User: Which surface of the target does this nanobody cover? The target is HisH, a subunit of imidazole glycerol phosphate synthase from Cyanidium caldarium.

Target: MKNIGIINCGMGNLHSVSNAISNIGFNPVIINASKDLVSFACSALVLPGVGSFDLAIDRLEKKNLIEPVKLWIQEDRPFVGICLGLQLLFEGSDEGSKPGLKIFNGYVSQFKHSLVKKVPHMGWNKLYFNRFNTIDNLVPHYFHYDLQPWAYFVHSYYIEPKDCYTFNTTSLTFYGKQKIVSSISYNNILATQFHPEKSGLFGLFILKRFLSSY

Starting nanobody: EVQLVESGGGLVQAGGSLRLFCAASGFTFSSHFMAWLRQAPGKRREWVAMSNTGGVEDYADSVKDRFTISRDNAKNTVSLQMNSLKPEDTAIYFCATEVYFTGSHFYTDYWGQGTQVTVSS

Here is the predicted structure of the unmutated complex.
Amino acid sequence: MKNIGIINCGMGNLHSVSNAISNIGFNPVIINASKDLVSFACSALVLPGVGSFDLAIDRLEKKNLIEPVKLWIQEDRPFVGICLGLQLLFEGSDEGSKPGLKIFNGYVSQFKHSLVKKVPHMGWNKLYFNRFNTIDNLVPHYFHYDLQPWAYFVHSYYIEPKDCYTFNTTSLTFYGKQKIVSSISYNNILATQFHPEKSGLFGLFILKRFLSSY
Amino acid sequence: EVQLVESGGGLVQAGGSLRLFCAASGFTFSSHFMAWLRQAPGKRREWVAMSNTGGVEDYADSVKDRFTISRDNAKNTVSLQMNSLKPEDTAIYFCATEVYFTGSHFYTDYWGQGTQVTVSS
């Protein structure tokens, strides 16, 4: 049974992510410090999160996890970012003033009331997948069954990639008039704006297919 | 800036053949899948064919076994060989990239001005 490290940035409900990881046949372990990565011999790393961009960065810094997470990704080891964990991979956010992990070029922007009427974007919404990239390989049966996959969203900010050619946009979602990049992939990174741990069988399937590939 | 320029359209008799070309620029062509879409008069735009970066091809049922998509990463071009043409193939044909699907529906911001194909009976 493989150990999947779940980074505890002190925010959000880690129980949902842990339960999802257990349900798909892996052993979730909570990462509170860099030594936990070594002692648990994790095969993959999950960065979940909800809430404030700056607060999450501050807590990762306080736990000395910024550089270990960057190194993990630089070593091309399996990595999953969820909601805030997607946003932290970018350069920064309108939500705050602290720099992100700067894995990808781009910025995190606040929804504009001219394009959406309600913030946060909260609830189930459908996904439009890029049919022939990494996520398409993970979810090809949805095209066969003519199903429209739906996922659960809860966020007030969204990523605006500056150079989408440095990673694959794997799905889009529309909220009001705002187009949202709802998931991305690059090498051994999967990152989603939606919460796969709260997205029913579809969300569990995505996590299982990704984590089982390693 | 992404630019997609189609060419090779024209008038052809039913049963005939035609080859469309698309010249792409403004992005890393070899890292993106490419697609052909079409729009017949009074109908919604539909996807026709696509080719990913690994050479996997897929086709709409209505054109399967008659149309062949090809790409040339060295020239940043994609082409569509259309054989055994039917009057119902009459449409404006568009080259596209960044195409996203939910079931049988799709979305893209990146498609060209199109080239007209007219198949006479």

Expert: It covers strands bearing Y128, F129, L172 and K179, and the adjoining loop from N130 to F132. CDR3 lies on the strands and CDR2 meets the loop. Numbering is sequential along each chain, without an antibody scheme, so residues above 121 belong to the target. All structures and outcomes here come from computation, not experiment.

User: What does Y to F at position 100 do?

Expert: Y100 in CDR3 rests against target Y128, F129, N130, T169 and L172, and hydrogen-bonds to the T169 backbone. Predicted affinity holds about level, so the start remains the running best. F100 loses that bond but adds T170 and S171, suggesting the hydroxyl is dispensable.

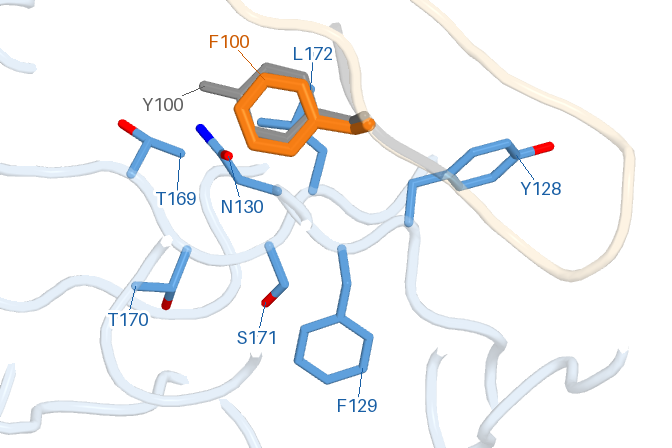
Y to F at position 100 near Y128 and L172, with the old side chain gray, the new orange and target residues blue. The close-ups each come from a single predicted structure, whose polar contacts are dashed; a bond that most other predictions lack is treated as absent in the text.

User: And Y to M at position 100 with T to F at position 102?

Expert: Alongside Y100, T102 touches target Y128 and hydrogen-bonds to the L127 backbone. This mutant is a poorer predicted binder. It cannot be placed reliably; losing either the ring at 100 or the hydroxyl at 102 could be responsible.

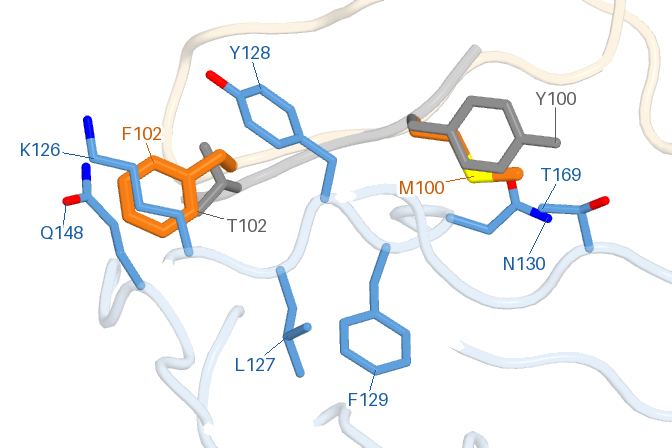
Y to M at position 100 and T to F at position 102, with target L127, Y128 and T169.

User: What about G to I at position 103?

Expert: G103 in CDR3 grazes target D146, L147 and Q148. The modelled interface deteriorates. No dependable arrangement emerges, but the loop may need glycine's smallness or flexibility.

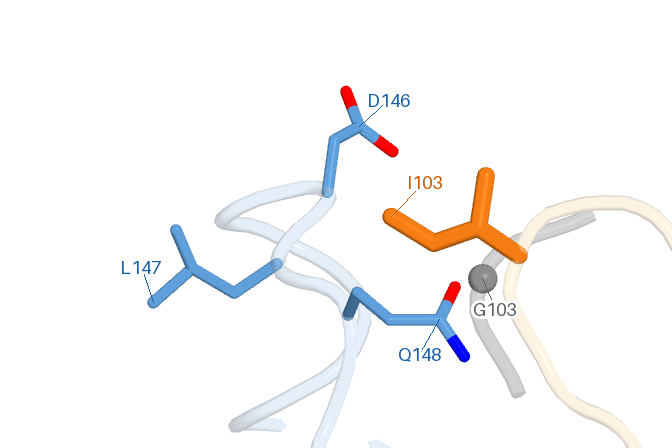
G to I at position 103, with target D146, L147 and Q148.

User: V to E at position 56 with Y to W at position 100?

Expert: V56 in CDR2 leans on target F132, while Y100 sits on the strand patch. Predicted affinity increases, and both mutations enter the running best. E56 still meets F132. W100 gives up the T169 hydrogen bond and adds T170 and S171, and binder V99 gains a backbone hydrogen bond to N130. The larger ring may fill the patch better, though neither mutation is tested alone.

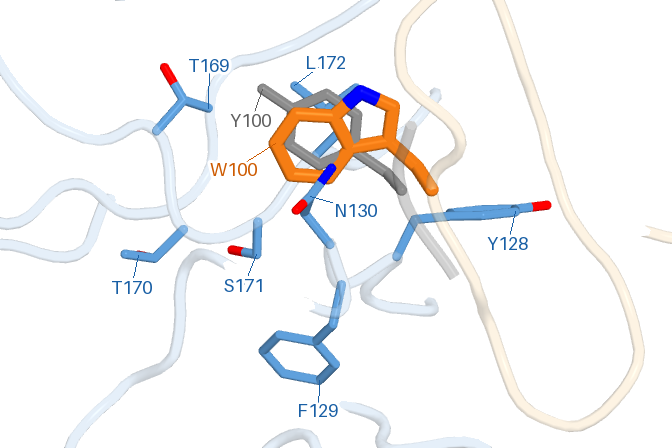
Y to W at position 100, with target Y128, T170, S171 and L172.

User: How does Y to S at position 59 fare?

Expert: Y59 in CDR2 only brushes target R131. The modelled interface is about as good, and the running best stands. S59 has no consistent contact, so the ring probably contributes little.

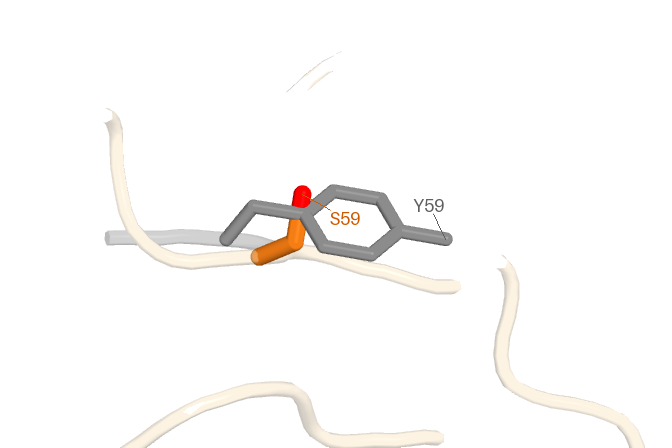
Y to S at position 59, with no target residue near enough to draw.

User: E to V at position 56 with F to Y at position 101?

Expert: E56 touches target F132; F101 in CDR3 lies against R131 and pairs backbones with F129. Predicted affinity decreases sharply, leaving no trustworthy placement. Since the starting design accommodates V56, the added hydroxyl at 101 is the likelier culprit, though it is not isolated.

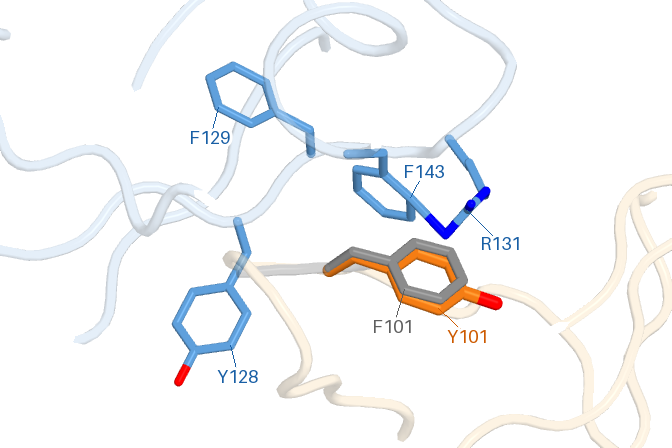
F to Y at position 101, with target F129, R131 and F143.

User: What of S to L at position 51?

Expert: S51 in CDR2 scarcely reaches target F132. Predicted affinity is essentially unchanged, so serine stays. Leucine is equally peripheral, and new backbone bonds from CDR3 to F143 and Y145 bring no evident benefit.

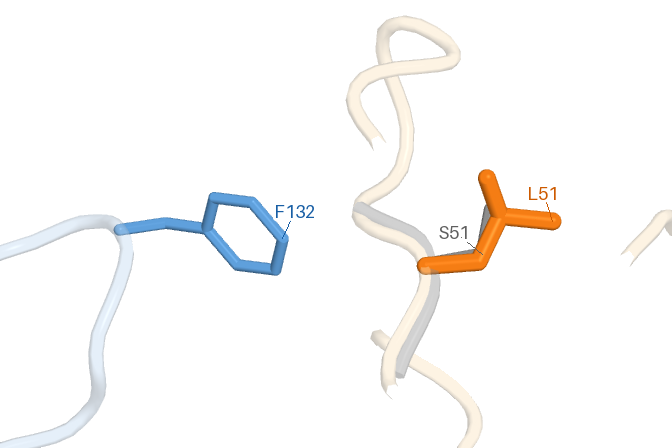
S to L at position 51, with target F132.

User: And D to H at position 58?

Expert: D58 in CDR2 forms a salt bridge with target R131 and touches F132. The mutant is a far poorer predicted binder. Its position on the target is uncertain, but histidine lacks the negative charge that probably secures R131.

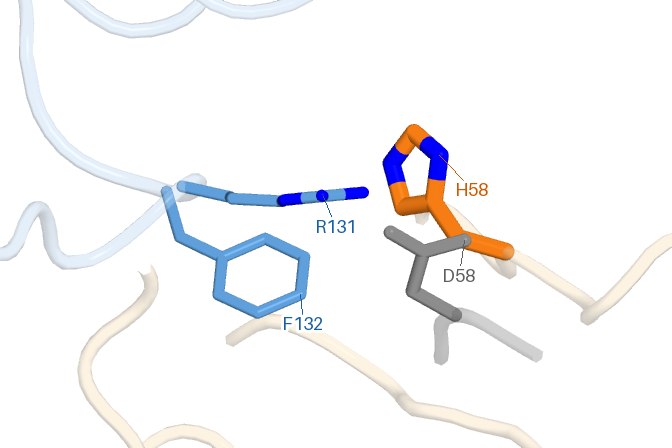
D to H at position 58, with target R131 and F132.

User: S to Y at position 51?

Expert: The serine sits at the fringe of target F132. With tyrosine, the modelled interface deteriorates slightly. The ring hardly engages F132 either, and contact shifts elsewhere offer no clear explanation.

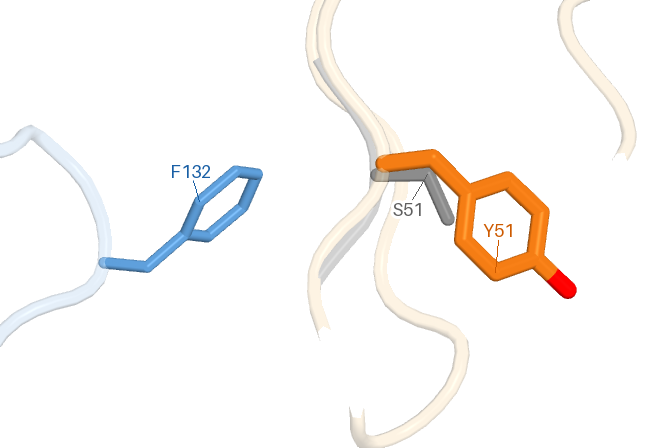
S to Y at position 51, with target F132.

User: S to I at position 51?

Expert: Again, S51 has only a glancing contact with target F132. The modelled interface improves, and I51 joins the running best. The contacts are unchanged and do not explain why. Isoleucine branches closer to the backbone than leucine or tyrosine, which might steady the base of CDR2.

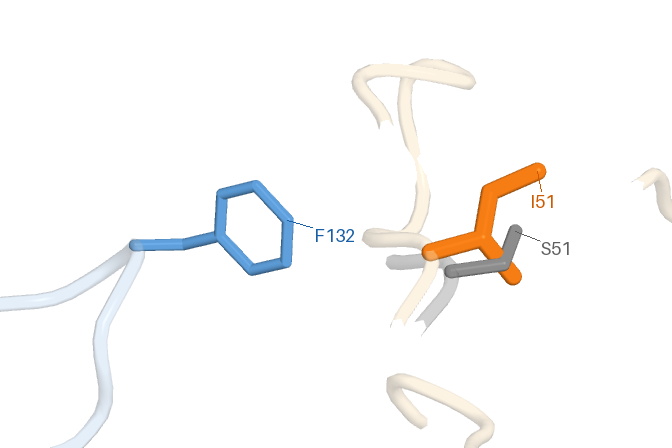
S to I at position 51, with target F132.

User: What about T to I at position 53 with H to Q at position 105?

Expert: T53 in CDR2 rests on target F167, and H105 in CDR3 skims Q148. The mutant is a comparable predicted binder and is not kept. I53 retains F167 and Q105 hydrogen-bonds to Q148, a gain perhaps offset by lost packing on N133 and R131.

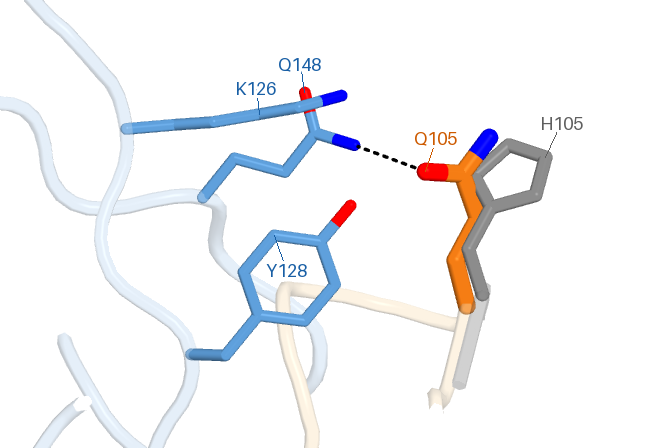
H to Q at position 105, with target K126, Y128 and Q148.

User: And E to T at position 57 with H to E at position 105?

Expert: E57 in CDR2 grazes target F132, as H105 does Q148. This is a better predicted binder, and both mutations carry forward. T57 stays marginal, while E105 forms a salt bridge with target K126. That charge pair is the plausible reason, although a contribution from T57 cannot be excluded.

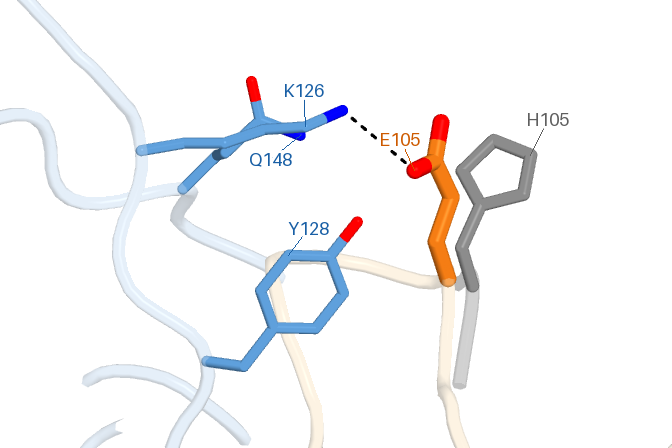
H to E at position 105, with target K126, Y128 and Q148.

User: N to D at position 52 with T to L at position 57?

Expert: N52 in CDR2 lies against target F132, which T57 hardly reaches. Predicted affinity decreases. Both replacements keep similar contacts, so the cause is unclear; a charge at 52 may be costly to shield from water beside that ring.

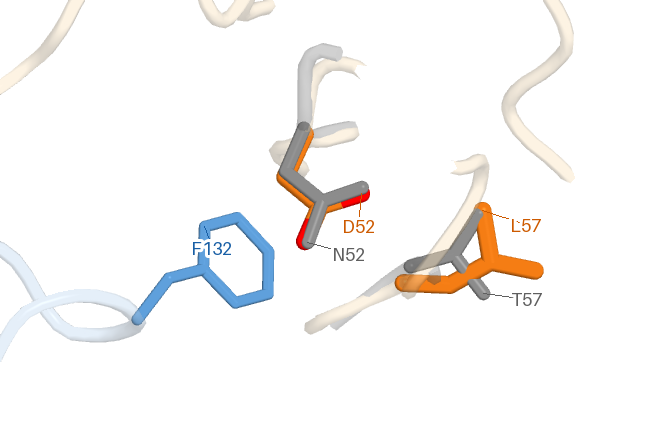
N to D at position 52 and T to L at position 57, with target F132.

User: E to F at position 56 with W to F at position 100?

Expert: E56 meets target F132, and W100 spans the patch between Y128 and L172. The modelled interface deteriorates greatly. F56 nearly loses F132, and although F100 still covers the patch, binder W47 and M50 lose contact with R131 and the D58 salt bridge breaks. That loosened hold may explain the drop, with either mutation or both responsible.

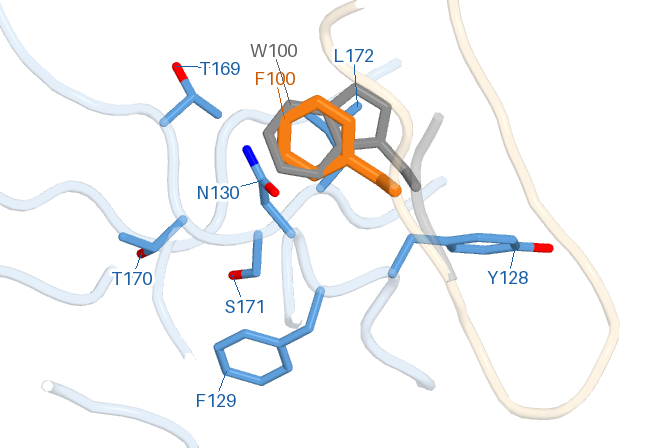
W to F at position 100, with target Y128, N130 and L172.

User: Which design is best overall?

Expert: The one carrying I51, E56, T57, W100 and E105. It is a far better predicted binder than the start, with an interface modelled at moderate confidence.

Final nanobody: EVQLVESGGGLVQAGGSLRLFCAASGFTFSSHFMAWLRQAPGKRREWVAMINTGGETDYADSVKDRFTISRDNAKNTVSLQMNSLKPEDTAIYFCATEVWFTGSEFYTDYWGQGTQVTVSS

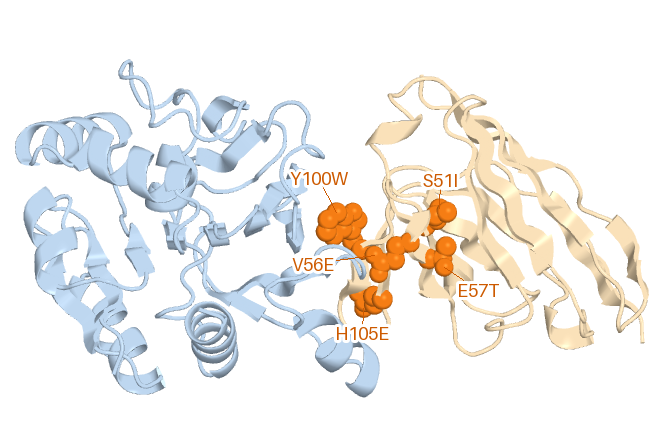
The final complex, with the target pale blue, the binder pale orange and side chains that differ from the start as orange spheres.

User: What does this target want from a binder?

Expert: The predictions favor an aromatic CDR3 flanked by acidic residues. W100 and Y107 cover the strands around target Y128, while F101, T102 and G103 hydrogen-bond to the target backbone. D58, E105 and D109 pair with target R131, K126 and K179 respectively. F33, M50, N52 and E56 surround target F132, and isoleucine is preferred nearby at 51. The gains with W100 and E56, and with E105 and T57, are seen only in pairs.

The predictions disfavor histidine in place of the acid at 58, a bulky residue at 103 and, mildly, tyrosine at 51. Paired mutations also cast doubt on M100 with F102, V56 with Y101, D52 with L57, and F56 with F100.